Substitutions in a minibinder against a DUF3574 protein

The target is a DUF3574 domain-containing protein from Bacillota.

Target sequence: MAYTGWLRERKRGKRSMYETKIYVGLNDSETMTQHFSTEKYVSILKNVCYSYHVAFSFSVVQGGYFHEDGQYTQENTLVLILIDTDKDIVNEIAKDLCVFFHQESVLITEDEIRAYYVNERL

Starting binder: NPALDPVIKDQKEVIKELWRLLMKLLILSGDTHGELIMMLARTVRIWRRTKMLAARHGSKEDGEEIAALIKEFYELAAELKRRIQEALAAV

Modelled complex:
């Protein structure tokens, strides 16, 4: 049902496409430490995305942050990359990641892009 | 609708318990248990939908959808708990 309406809208005309990145830290919001292996969190991320049937990619990065008192904290972070994904779905995924990763919030960045696929069939 | 606050709060506690059980399973098992992760994601989505409808309410149709969502939540949560516990017993 939703997919049919989405396809019609895209077919009727060109509109802005966005690259969305969701940054989710791996340190627990209460303990400030990472409780599971990074690979376990990657598995959780993948299955959340599978449950929405979205195309995605991700990277593992390290984040570093200064607290207001000047102390520095470093944590592993997953960056989920979603191309041309409905904003409501992006928001639902972000909320799920807050739950599964025990985070108070996740950072979303959004960049307008031009994108297209190239194919070569044999 | 403040009459739904106790149910919504209970559902949050159920989700916390399911999360704890699922994380325990993931630590003890070599399997990824993708299906169980997706069931919990669905459970959380039902809870969010219920909260949204309860906050905006006024219509009879919203009340009927809320009742159906609450029923679906507890049925899904019970089945998810059963499957997690069964998997934990097999570890």
């Amino acid at each position: 049902m939703a997919y049919t309406g989405w396809l019609r809208e895209r077919k009727r005309g060109k509109r802005s496409m966005y690259e969305t990145k969701i940054y989710v830290g791996l340190n627990d919001s209460e303990t400030m430490t990472q409780h599971f292996s990074t690979e376990k969190y990657v598995s959780i991320l993948k299955n959340v995305c599978y449950s929405y049937h979205v195309a995605f990619s991700f990277s593992v990065v390290q984040g570093g942050y200064f607290h207001e008192d000047g102390q520095y904290t470093q944590e592993n972070t997953l960056v989920l990359i979603l191309i041309d994904t409905d904003k409501d779905i992006v928001n639902e995924i972000a909320k799920d990641l807050c739950v599964f990763f025990h985070q108070e919030s996740v950072l979303i960045t959004e960049d307008e892009i031009r994108a297209y696929y190239v194919n070569e069939r044999l | 609708n403040p009459a739904l606050d106790p149910v919504i709060k209970d559902q949050k506690e159920v989700i916390k318990e399911l999360w704890r059980l699922l994380m325990k399973l993931l630590i003890l098992s070599g399997d990824t248990h993708g299906e169980l992760i997706m069931m919990l994601a669905r459970t959380v989505r039902i809870w969010r939908r219920t909260k949204m409808l309860a906050a905006r309410h006024g219509s009879k149709e919203d009340g009927e959808e809320i009742a159906a969502l609450i029923k679906e939540f507890y049925e899904l949560a019970a089945e998810l708990k059963r499957r997690i516990q069964e998997a934990l017993a097999a570890v």

Every structure here is computed, and each statement about binding is inferred from those models rather than measured.

1. What do V44A and R45K, in the binder's second helix, do to the starting design? Prediction: they are expected to reduce affinity. Val44 originally rests against target Val99, while Arg45 hydrogen-bonds to target Ser51 and lies against Tyr52. Shorter side chains may fall short of these partners, but the variant cannot be placed reliably, so its contacts are unknown.

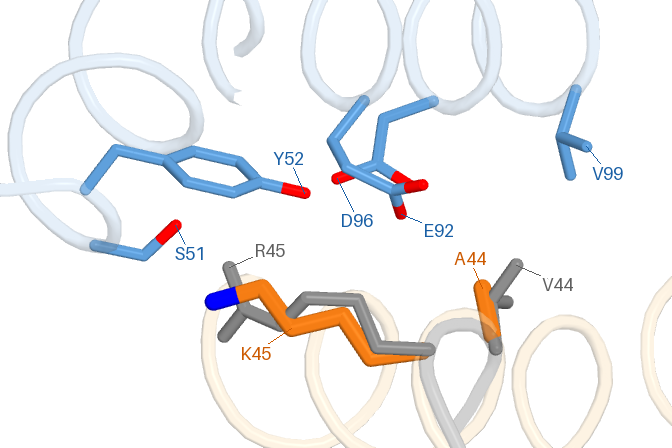
V44A and R45K near target Ser51, Tyr52 and Val99, with old side chains gray, new ones orange and target residues blue. Dashes in these pictures mark polar contacts in a single prediction; only those that persist from model to model count as bonds in the text.

2. How do I37V and R45P fare in the same helix? Prediction: a large loss in modelled binding. Ile37 sits against target Ile44, Asn47 and Phe100, and valine offers them one carbon less. Proline removes arginine's hydrogen-bonding group and may distort the helix. Either could be responsible.

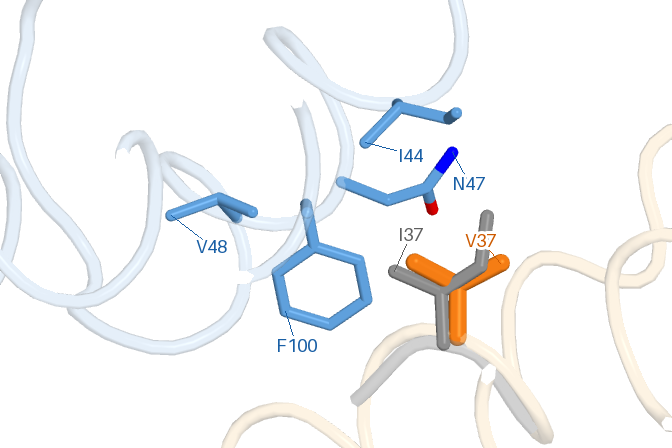
I37V, overlaid on the starting pose, with target Ile44, Asn47, Val48 and Phe100.

3. What if L26W, in the first helix, accompanies M38L in the second? Prediction: the variant is a far poorer predicted binder. Leu26 touches target Ile44 and makes a backbone hydrogen bond to Lys40, while Met38 lies against target Tyr50 and Ser51. Bulky tryptophan or branched leucine may fit these surfaces badly.

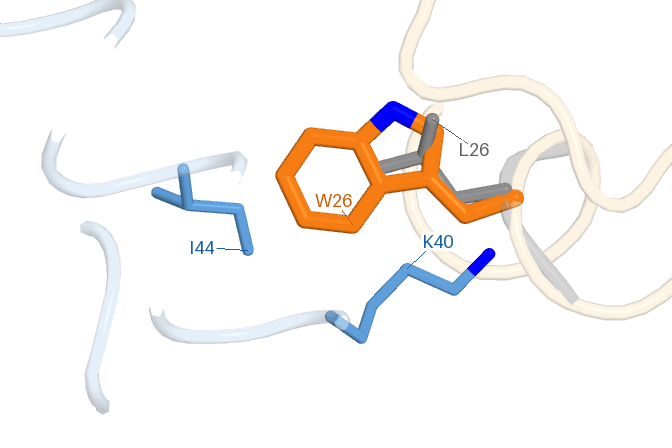
L26W, overlaid on the starting pose, with target Lys40 and Ile44.

4. What follows from G34S and R45I, both in the second helix? Prediction: they are expected to hurt greatly. Gly34 only grazes target Asn47, and serine adds a side chain there. Isoleucine's side chain cannot reproduce arginine's hydrogen bond to target Ser51, which may account for part of the loss.

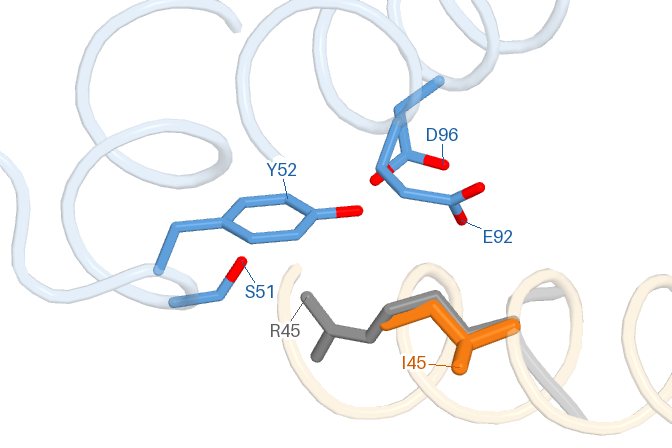
R45I, overlaid on the starting pose, near target Ser51 and Tyr52.

5. What does R48N do alone, farther along that helix? Prediction: binding is less likely, by the model. Arg48 forms salt bridges with target Glu92 and Asp96. Short, neutral asparagine cannot, which suggests that those bridges outweigh any repulsion from the target's nearby Lys95.

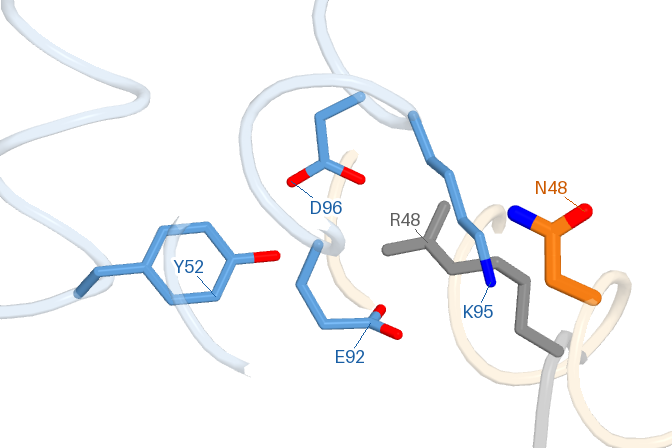
R48N with target Tyr52, Glu92, Lys95 and Asp96.

6. And R48K, together with the loop substitution T32D? Prediction: the pair is expected to reduce affinity. Lysine keeps the positive charge but lacks the broad guanidinium group that arginine presents to target Glu92 and Asp96. Thr32 only brushes target Ser43, though a new negative charge there could also matter.

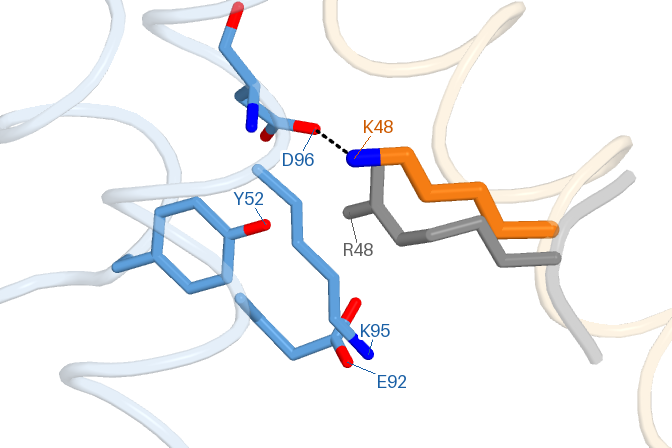
R48K with target Tyr52, Glu92, Lys95 and Asp96.

7. How does M23F, in the first helix, perform alongside G34S? Prediction: this is a poorer predicted binder. Flexible Met23 nestles against target Phe36 and Ile44, where a rigid ring may fit less well. No dependable pose emerges, and the serine's share is unresolved.

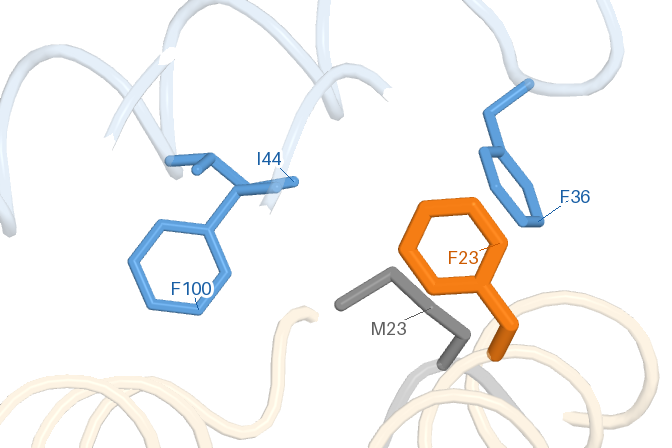
M23F with target Phe36, Ile44 and Phe100.

8. What happens with R45W by itself? Prediction: it is expected to hurt. Tryptophan could in principle lie against target Tyr52, but probably cannot copy arginine's hydrogen bond to Ser51. This single substitution suggests that the site prefers a long, polar side chain to aromatic bulk.

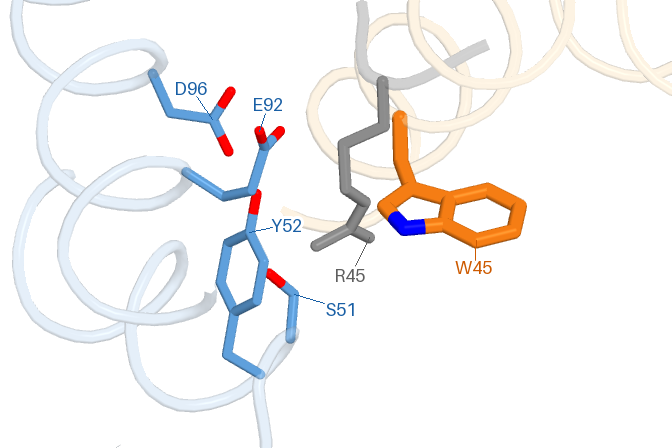
R45W with target Ser51, Tyr52, Glu92 and Asp96.

9. What about L26Y combined with R45W? Prediction: a large predicted loss against the starting design. Since R45W alone costs less, tyrosine appears to add its own penalty, perhaps by crowding the spot where Leu26 meets target Lys40 and Ile44.

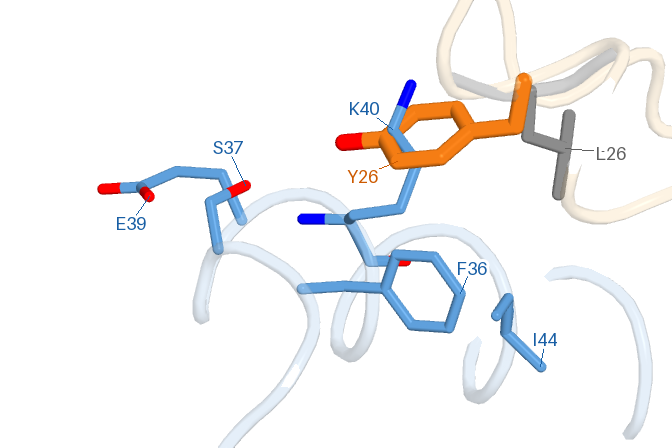
L26Y, overlaid on the starting pose, near target Phe36, Lys40 and Ile44.

10. Where do R45A and R48K leave the design? Prediction: much less likely to bind, by the model. Alanine gives up the reach to target Ser51 and Tyr52, while lysine alters the group paired with Glu92 and Asp96. Two neighboring polar anchors are probably weakened together.

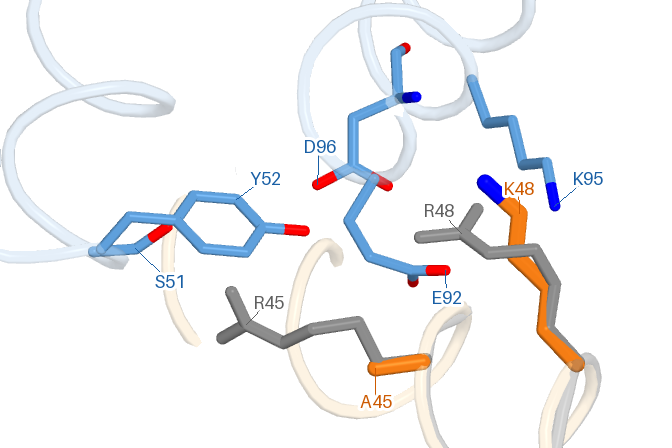
R45A and R48K, overlaid on the starting pose, near target Ser51, Tyr52, Glu92 and Asp96.

11. What is the effect of M38Q in the second helix? Prediction: it is expected to enhance affinity greatly. Glutamine keeps methionine's contacts with target Tyr50 and Ser51, and also touches and hydrogen-bonds to Asn47. An amide of similar length seems to suit this polar patch. Elsewhere, binder Trp19 gains contact with target Phe36. This variant becomes the current lead.

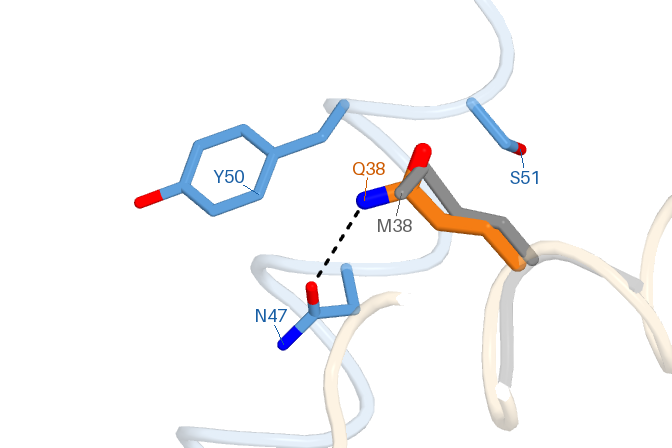
M38Q with target Asn47, Tyr50 and Ser51.

12. With Gln38 in place, what do I27V in the first helix and L40I in the second bring? Prediction: a gain in modelled binding. Val27 still touches target Phe36, and Ile40 still meets target Phe100. Binder Val44 now reaches Phe100 too. Binder Trp19 trades target Phe36 for Ile44 and loses its hydrogen bond to the Phe100 backbone, while binder Leu26 leaves Ile44. These mixed shifts do not clearly explain the gain. Both substitutions enter the current lead.

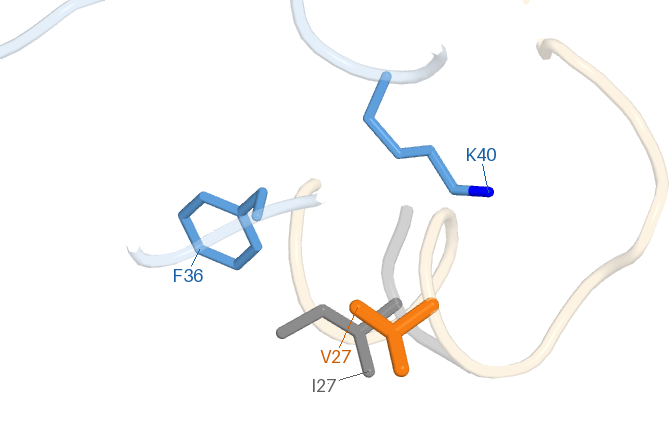
I27V with target Phe36 and Lys40.

13. How do V27L and G34Q compare with the current lead? Prediction: they make a much poorer predicted binder. Valine and isoleucine at position 27 both meet target Phe36, and both branch nearer the backbone than leucine. That shape may matter, or glutamine may lack room where Gly34 approaches target Asn47.

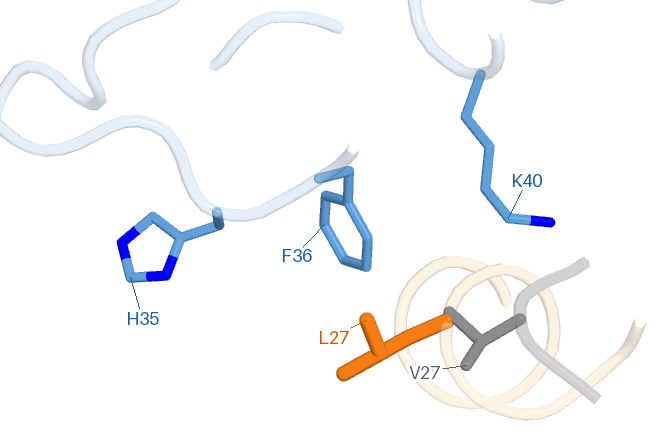
V27L with target His35, Phe36 and Lys40.

14. What comes of pairing L26F with R45G? Prediction: affinity is expected to fall sharply. In the current lead, Leu26 only skims target Lys40, whereas Arg45 hydrogen-bonds to the backbone of target Ser51 and leans on Tyr52. Glycine removes that side chain and may loosen the helix, though phenylalanine could contribute too.

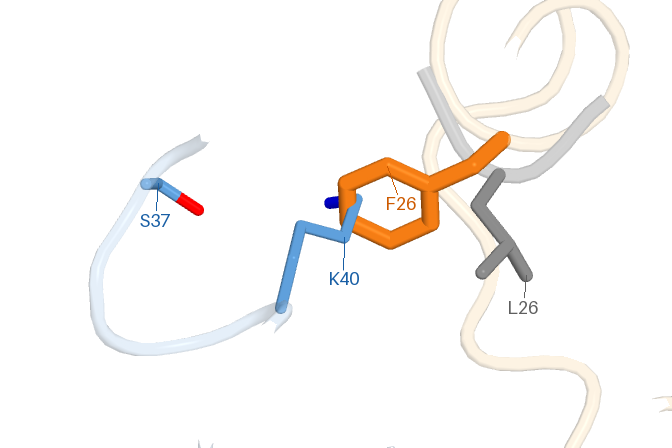
L26F, overlaid on the current lead's pose, with target Ser37 and Lys40.

15. How does the design respond to M23I and R45K? Prediction: with a large predicted loss. Isoleucine stays hydrophobic but may not follow methionine's path to target Phe36 and Ile44. Lysine stays positive but may not match arginine at target Ser51 and Tyr52. Keeping the chemical class is apparently not enough for this pair.

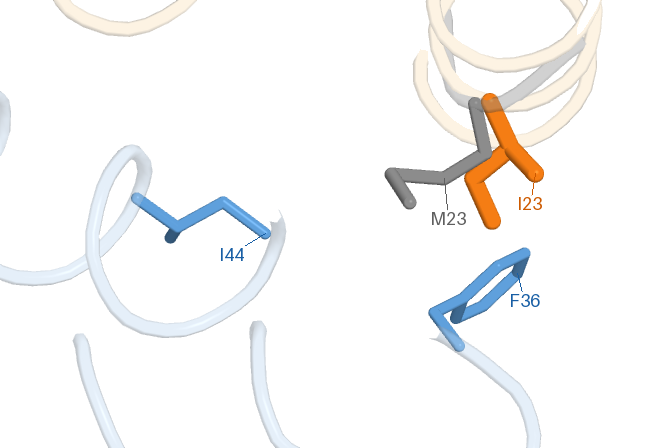
M23I, overlaid on the current lead's pose, with target Phe36 and Ile44.

16. What do the aromatic substitutions V27W and Q38Y do? Prediction: they are expected to hurt severely. Tyrosine removes the amide that hydrogen-bonds to target Asn47, and tryptophan needs much more space than valine beside target Phe36. Without a trustworthy pose, both explanations remain tentative.

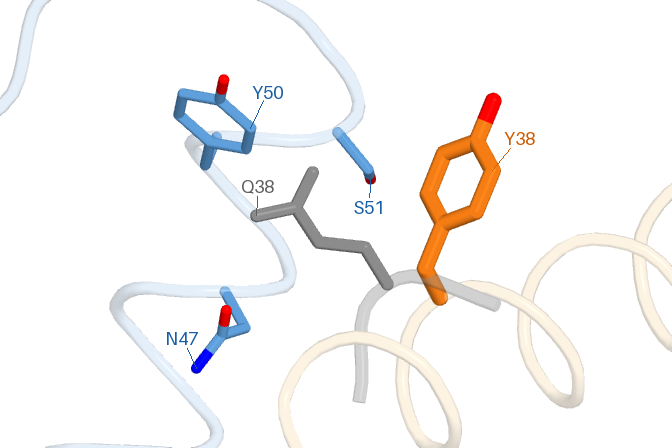
Q38Y with target Asn47, Tyr50 and Ser51.

17. What if the first helix takes M23W and L26F? Prediction: the variant is far less likely to bind, by the model. Met23 already covers target Phe36 and Ile44, and Leu26 lies at the fringe near target Lys40. Two rings one turn apart may keep this helix from settling against the target.

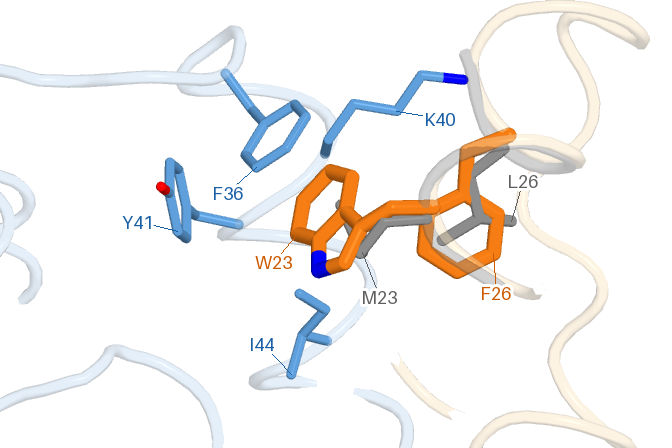
M23W and L26F with target Phe36, Lys40, Tyr41 and Ile44.

18. What if the second helix takes I40L and V44L? Prediction: the variant is a far better predicted binder. Position 40 returns to leucine and stays against target Phe100. Leu44 keeps valine's contacts with target Val99 and Phe100 and extends to Asp96. Binder Trp19 leaves target Ile44, rests on Val99 and hydrogen-bonds to the backbones of Val99 and Phe100. Fuller packing and these bonds plausibly explain the gain, though neither substitution is tested alone. Both are kept.

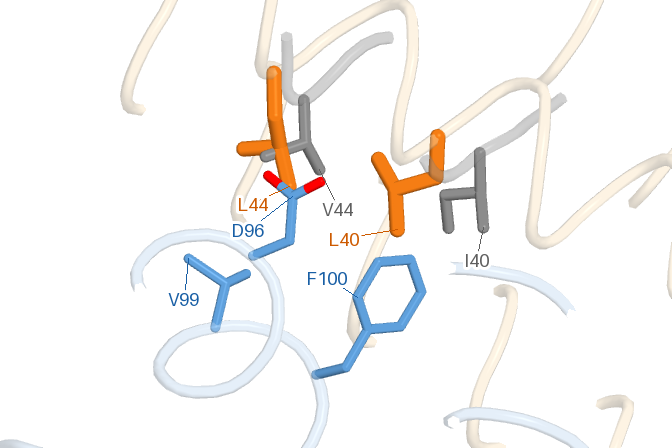
I40L and V44L with target Asp96, Val99 and Phe100.

Variant 18 is the best predicted binder overall, differing from the start by I27V, M38Q and V44L.

Its sequence: NPALDPVIKDQKEVIKELWRLLMKLLVLSGDTHGELIQMLARTLRIWRRTKMLAARHGSKEDGEEIAALIKEFYELAAELKRRIQEALAAV

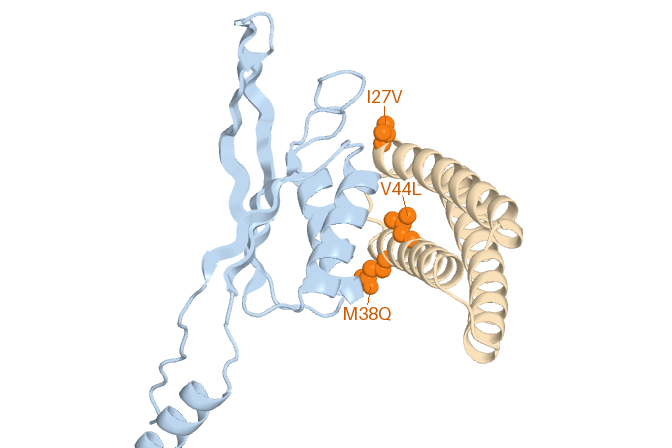
The whole final complex, with the target pale blue, the binder pale orange and the side chains from I27V, M38Q and V44L as orange spheres.

What, then, does this target want from a binder? The predictions favor mostly aliphatic side chains against its hydrophobic surface. Binder Met23, Leu26 and Val27 cover the patch formed by target Phe36 and Ile44. Binder Ile37, Leu40 and Leu44 gather around target Phe100, and binder Trp19 adds packing and hydrogen bonds to the target backbone at Val99 and Phe100.

At the polar sites, they favor glutamine at binder position 38 for target Asn47, arginine at 45 for target Ser51 and Tyr52, and arginine at 48 for target Glu92 and Asp96. Each of these three preferences has support from a single substitution.

The predictions argue against replacing either arginine. They also disfavor aromatic rings at binder positions 23, 26, 27 and 38, and added side chains at Gly34, although those cautions rest on paired substitutions.